A tryptophan on a strand of the target, flanked by other aromatic and acidic side chains, marks the site where a 71-residue minibinder meets the 8-oxo-dGTP pyrophosphatase MutT, a NUDIX-family protein from Pseudonocardiaceae. All structures and binding outcomes here are computational predictions, and none is measured experimentally.

Target sequence: MERIVDLDAAAGEIHARRAVWEAAGFTVGPVTWRDHAENWPQHLITERTAVFDPDSVGVRVDHGDCCVAYVVLFRGGWADVDVIDPHTEEVHEVDGSGITSVEAFGKLLDQVTARLLGGS

Starting binder sequence: RVVLSYEERRELYRRAFAEAFVRALLAEGFSPEEAEEILQQYLASYGHSFSDPENIELPVKVAILRWRRAQ

Predicted complex (target, then binder):
Amino acid sequence: MERIVDLDAAAGEIHARRAVWEAAGFTVGPVTWRDHAENWPQHLITERTAVFDPDSVGVRVDHGDCCVAYVVLFRGGWADVDVIDPHTEEVHEVDGSGITSVEAFGKLLDQVTARLLGGS
Amino acid sequence: RVVLSYEERRELYRRAFAEAFVRALLAEGFSPEEAEEILQQYLASYGHSFSDPENIELPVKVAILRWRRAQ
Repeated sequence: MERIVDLDAAAGEIHARRAVWEAAGFTVGPVTWRDHAENWPQHLITERTAVFDPDSVGVRVDHGDCCVAYVVLFRGGWADVDVIDPHTEEVHEVDGSGITSVEAFGKLLDQVTARLLGGS
Repeated sequence: RVVLSYEERRELYRRAFAEAFVRALLAEGFSPEEAEEILQQYLASYGHSFSDPENIELPVKVAILRWRRAQ
């Protein structure tokens, strides 16, 4: 499978935003990975050194004990994204298609950040 | 060792997601018919994306909220 986006660089975009999320009162999970070299079913791995050939990178954000954002970027340039407003439970649609650069992933995370911080 | 194609991996993710999603809805007390309807409504919103089988909690919450508003 072709490597469209650099997942290690993408993890850097997640790390860059952890402090903002934590300062806003969210609990931020560890960066998670999938390994393309594993046979199905592939599981989430938290130690980058245990991953031979990254297939996905992701993060979970909680408010209290409840998940409010979940983001996974696959190396093929697509993301699975869900986010809700932590106070109103308003559902926000975020388009995860066409994430073919680290910059595009950063913009996706900024949309998620805006939804988490911008409660209505 | 069999190397899965991109499309085969995508299909396995979708199937695993659907199974976990329905299981979570049944645990919430929905009938099998309701659970399938809720799943199809959710997938219609995200049908162009991969669905991550490790991300069930939030999608199920989203799907229930949307389904109840449509009732």

On binder helix 1, Y6 rests against that tryptophan, target W78, while R9 pairs with target D55, and L12, Y13 and A16 cover target W40. In the loop before helix 3, binder F50 also touches target W78, and D52 engages target R34, Y70 and D80. Helix 3 places E57 against target R60, and L58 against a patch around target C67 and I84. Each trial is compared with the reference, the best design so far, initially this one.

Trial 1 combines V2->S, D52->V and L58->Y, and is predicted to bind worse. The variant cannot be placed reliably on the target, so its contacts are unknown. Valine cannot reproduce the salt bridge from binder D52 to target R34, and tyrosine may crowd the patch that leucine occupies, but neither explanation is tested separately.

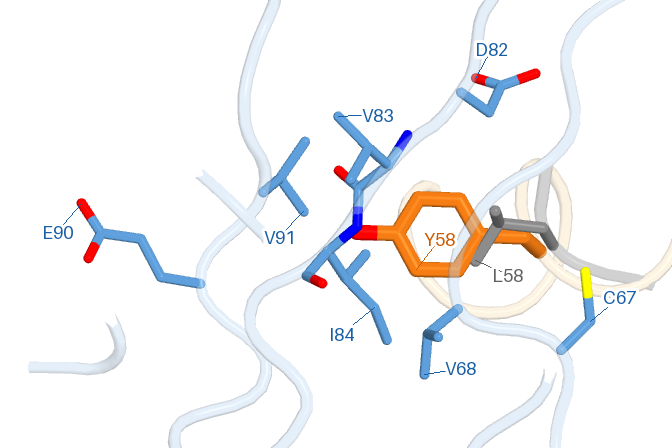
L58->Y, with the variant overlaid on the earlier pose, shows the old side chain in gray, the new in orange, and target residues including C67, D82 and I84 in blue. Dashes in these pictures mark polar contacts in a single prediction; some don't hold up in repeat predictions, and the text doesn't count them.

In trial 2, R9->K, E57->D and L58->M leave predicted binding about the same. Lysine keeps the salt bridge to target D55 but gives up target H36 and Q42, and aspartate still pairs with target R60. Methionine covers much the same patch as leucine. Conserving charge and hydrophobic character may be why the set is tolerated.

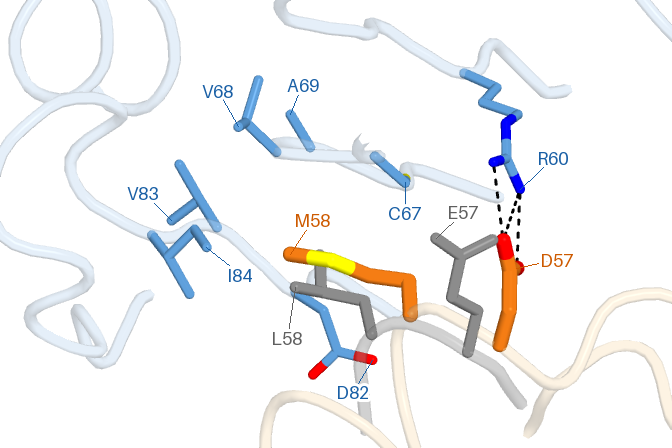
L58->M and E57->D beside target R60, C67, D82 and I84.

E54->N, in trial 3, performs on a par with the reference in silico. Asparagine stays against target L44 and adds a hydrogen bond to target R34. Elsewhere, helix 1 gains some packing while binder E57 loses its hydrogen bond to the target C67 backbone, so the changes may offset one another.

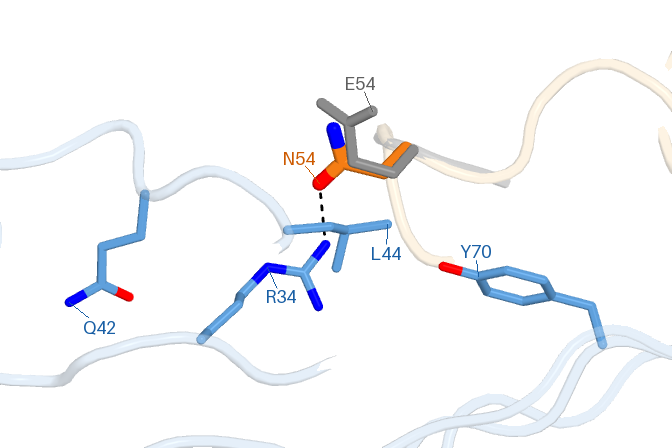
E54->N with target R34, Q42, L44 and Y70.

Trial 4 introduces Y6->R, Y46->L and D52->N, with little net effect on predicted binding. Arginine retains contact with target W78 but not M1, and position 46, already marginal, has no lasting contact. Asparagine hydrogen-bonds to target R34 in place of the salt bridge and leaves target Y70 and D80. Removing a negative charge near target D80 might compensate for those losses.

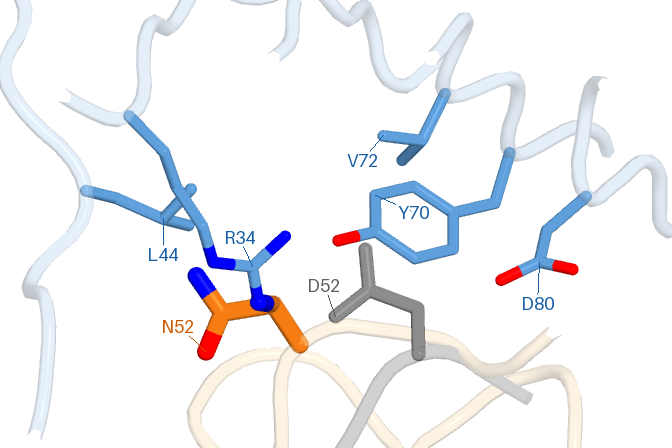
D52->N among target R34, L44, Y70 and D80.

With E57->V in trial 5, predicted binding is essentially unchanged. Valine gives up both the salt bridge to target R60 and the hydrogen bond to the target C67 backbone, and finds no regular partner. In this design, those interactions appear dispensable.

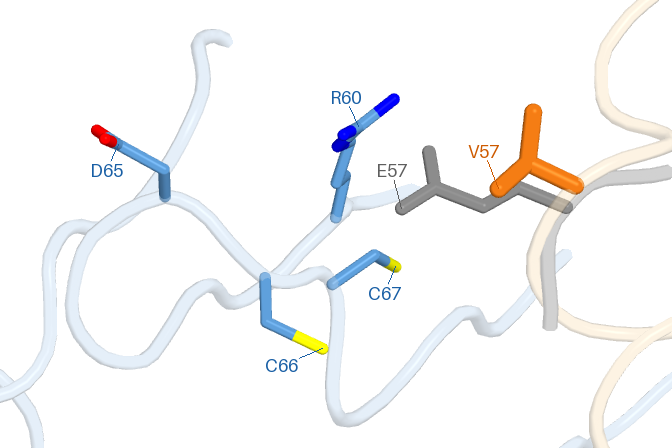
E57->V near target R60 and C67.

Trial 6, K61->R, matches the reference in silico. Lysine lies against target I84 and pairs with target E89, whereas arginine hydrogen-bonds to the target C67 backbone. The exchange seems roughly even, and the starting design remains the reference.

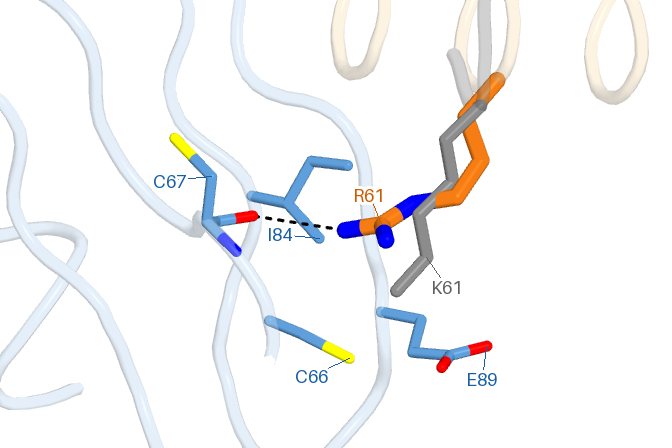
K61->R with target C67, I84 and E89.

In trial 7, F50->A is predicted to improve binding. The phenyl ring that lay against target W78 is gone, and alanine only grazes target D80. However, binder S51 now hydrogen-bonds to target W78, and binder Y13 to target D55. Removing the bulky ring plausibly lets the loop settle into a better polar fit. This variant becomes the reference.

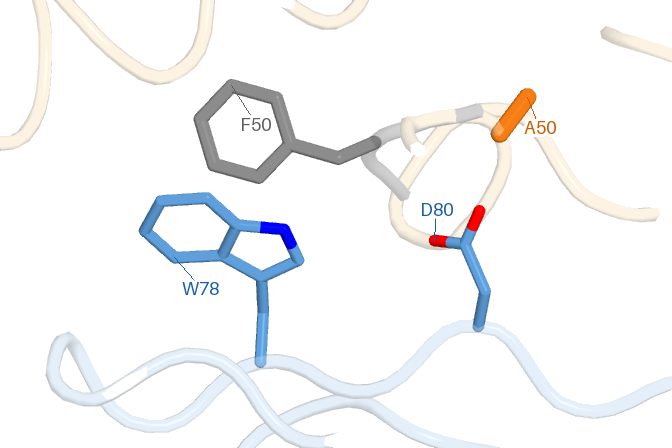
F50->A beside target W78 and D80.

Trial 8 adds H48->G and makes no appreciable difference to predicted binding. Histidine only brushes target W78 and S97, and glycine is similarly marginal at target A79. Binder N55 and E57 regain hydrogen bonds to target D82 and C67, respectively, without evident benefit. The substitution is not kept.

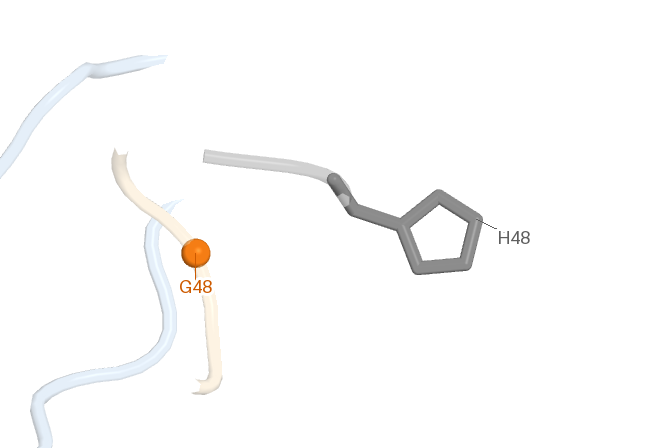
H48->G, with the earlier binder overlaid on the new pose and no target residue near enough to draw.

The trial 9 variant, carrying A50->I, L65->H and R66->Q, underperforms in silico. In the reference, binder L65 and R66 lie against target V91, and R66 pairs with target E93. No dependable arrangement emerges for the variant. Renewed bulk at position 50, a more polar residue at 65 and the lost charge at 66 are all possible causes.

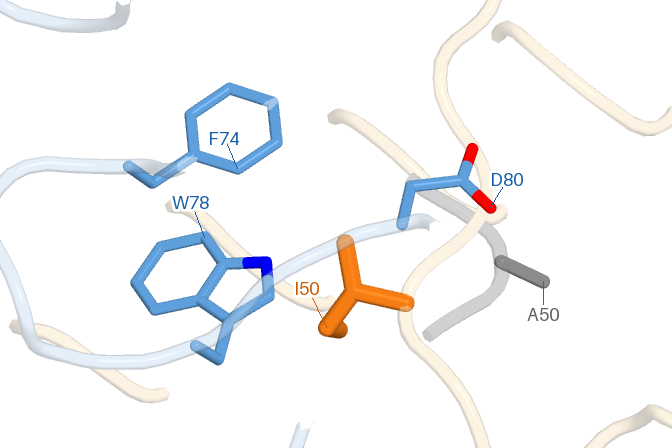
A50->I near target F74, W78 and D80.

Trial 10 brings together Y6->R, Y46->H and G47->P, and outperforms the reference in silico. Arginine preserves the packing against target M1, G76 and W78 and adds a hydrogen bond to the G76 backbone. Histidine hydrogen-bonds to target E93, where tyrosine reached the target H92 backbone. Proline has no persistent contact but may stiffen the loop, in which binder A50 gains a backbone hydrogen bond to target D80. No single substitution can be credited, and Y6->R also appears in the neutral trial 4. All three are carried forward.

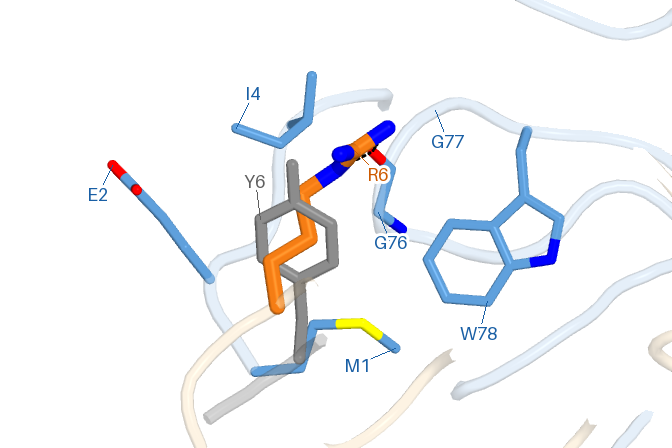
Y6->R against target M1, G76 and W78.

With N55->G in trial 11, the design is predicted to bind far better. Asparagine touches target Y70 and hydrogen-bonds to target D82, while glycine hardly reaches either, so the contacts alone do not explain the gain. Glycine may relieve crowding, or allow a backbone turn that suits the entry to helix 3. The variant is the new reference.

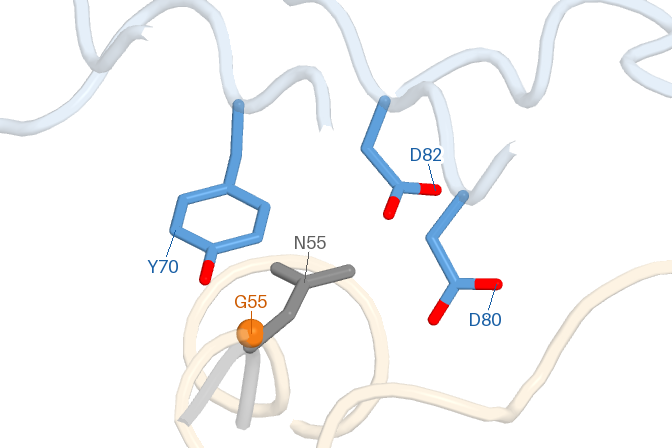
N55->G beside target Y70, D80 and D82.

Trial 12 tests R10->Y, which is predicted to impair binding. Both side chains lie against target W78, and the contacts offer no clear cause. A cation may simply suit the indole ring and this acidic target better than a neutral aromatic does.

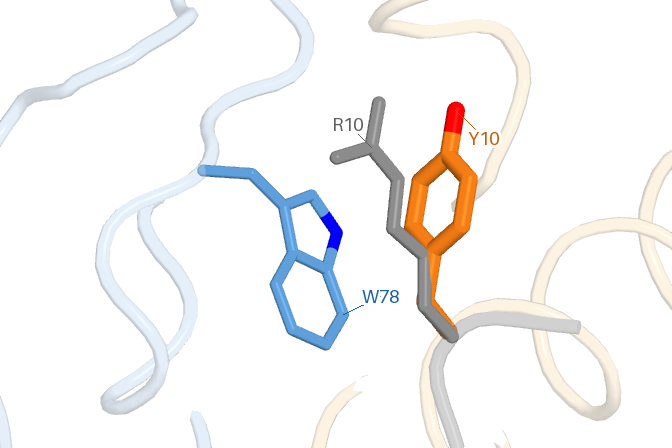
R10->Y next to target W78.

In trial 13, E57->I underperforms by a wide margin in silico. The salt bridge to target R60 dwindles to a glancing contact, and binder R6 loses its packing against target W78. Because valine removes the same bridge harmlessly in trial 5, the charge is not a universal requirement. It may matter more with the altered loop, or isoleucine may disturb the fit in another way.

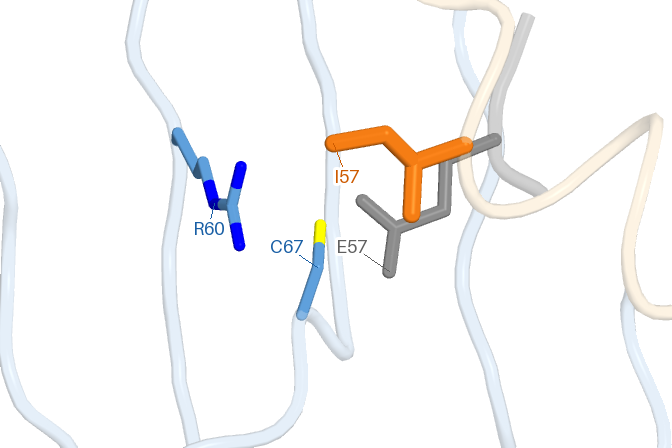
E57->I with target R60 and C67.

L12->I, Y42->R and L58->M together, in trial 14, are predicted to impair binding severely. Isoleucine stays on target W40, arginine gains a salt bridge to target D82, and methionine extends to target Y70 and V83. Meanwhile, binder S51 and D52 lose hydrogen bonds to target W78 and D80, respectively, and binder P59 leaves target D82. The new contacts may come at the cost of seating the loop, though the responsible substitution is unresolved.

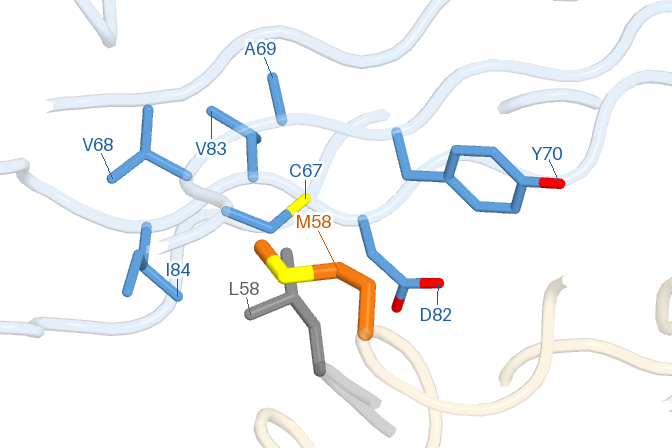
L58->M among target C67, Y70, D82, V83 and I84.

Trial 15 makes the substitution L58->R, and the variant is predicted to bind worse. Arginine still touches target C67 and I84 but loses A69 and D82, and binder P59 also comes away from target D82. Despite nearby acids, no salt bridge forms, suggesting that this patch is better served by a nonpolar side chain.

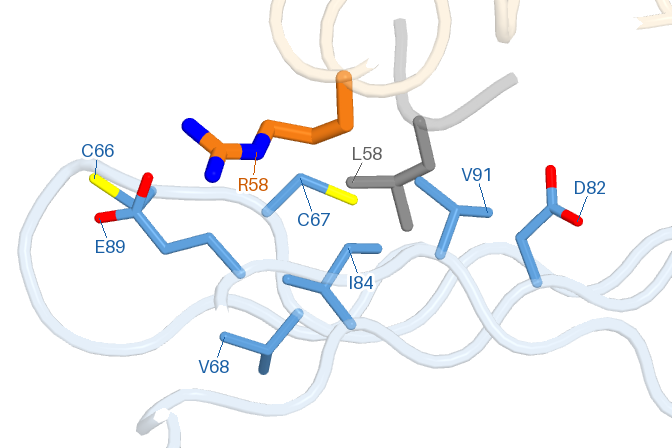
L58->R near target C67, D82, I84 and E89.

Y13->R, in trial 16, strongly underperforms in silico. Tyrosine sits among target W40, F74 and W78 and hydrogen-bonds to target D55. Arginine forms a salt bridge with that aspartate and a hydrogen bond to target Q42, but loses target W78 and brings a positive charge close to target R34. Repulsion and poorer aromatic packing probably outweigh the new pairing.

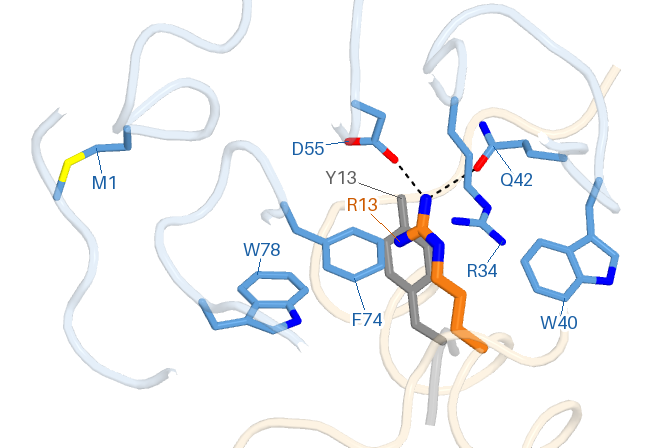
Y13->R amid target R34, W40, D55, F74 and W78.

The A50->P variant of trial 17 is predicted to bind much worse. Alanine makes a backbone hydrogen bond to target D80, which proline merely skims. Proline has no amide hydrogen and restricts the backbone, and either property could account for the loss.

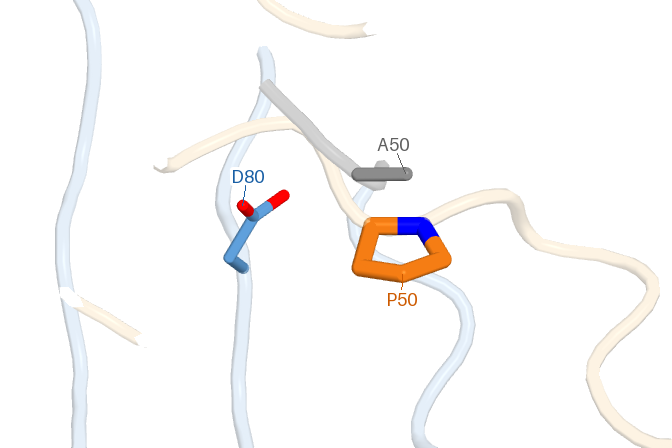
A50->P beside target D80.

Trial 18 combines R10->E, S51->R and L58->I, which are predicted to impair binding greatly. Glutamate still touches target W78 but adds negative charge against an acidic protein. Arginine at position 51 keeps the backbone hydrogen bond to target D80, yet loses serine's contacts with target F74 and W78. Isoleucine retains leucine's partners and adds target V68 and V91. The first two substitutions look the likelier causes, but none is isolated.

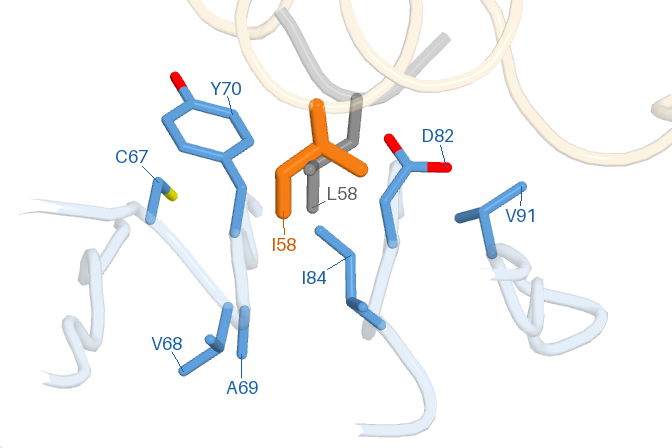
L58->I with target C67, A69, D82, I84 and V91.

With R10->Y, Y13->S and A50->G, trial 19 underperforms heavily in silico. The binder shifts on the target: position 10 leaves target W78, serine scarcely reaches target W40, and glycine lacks the backbone hydrogen bond to target D80. Removing the ring at position 13 is a plausible contributor, although R10->Y is unfavorable on its own and glycine may loosen the loop.

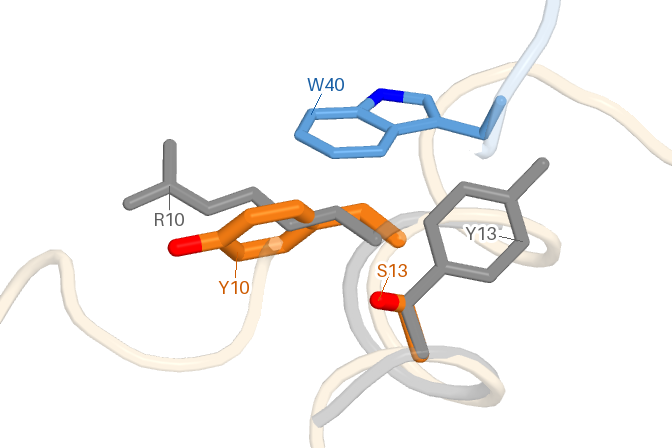
Y13->S and R10->Y with target W40, the earlier binder overlaid on the new pose.

The best design overall is that of trial 11, which carries Y6->R, Y46->H, G47->P, F50->A and N55->G. It is predicted to bind far better than the starting design, and its interface is modelled with confidence.

Final binder sequence: RVVLSREERRELYRRAFAEAFVRALLAEGFSPEEAEEILQQYLASHPHSASDPEGIELPVKVAILRWRRAQ

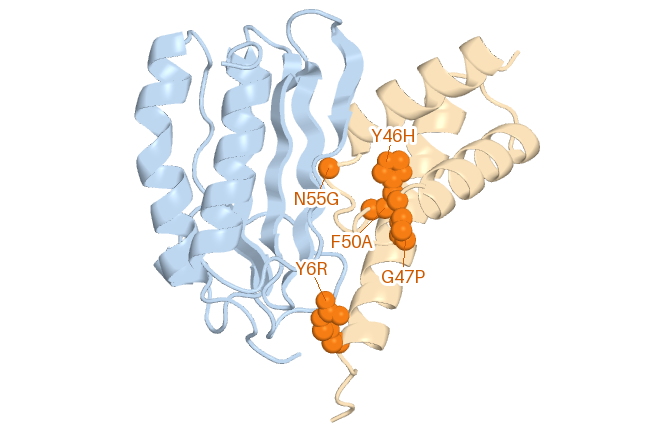
The whole final complex, with the target in pale blue, the binder in pale orange, and side chains that differ from the start as orange spheres.

The predictions favor a binder whose first helix covers the target's aromatic cluster. Binder position 13 suits a tyrosine, which packs among target W40, F74 and W78 while hydrogen-bonding to target D55. Arginine is preferred to tyrosine at position 10, and binder R6, R9 and L12 complete this face. On helix 3, the predictions favor a nonpolar residue such as leucine at 58, against target C67, A69 and I84. Glutamate at 57, opposite target R60, is the safer choice with the final loop.

In that loop, the predictions favor small side chains and a backbone free to hydrogen-bond to target D80: alanine at 50 and glycine at 55, with binder S51 reaching target W78 and binder D52 reaching target R34 and Y70. They disfavor proline or a bulky ring at 50, arginine at 13 or 58, and added contacts that come at the expense of the loop's hydrogen bonds.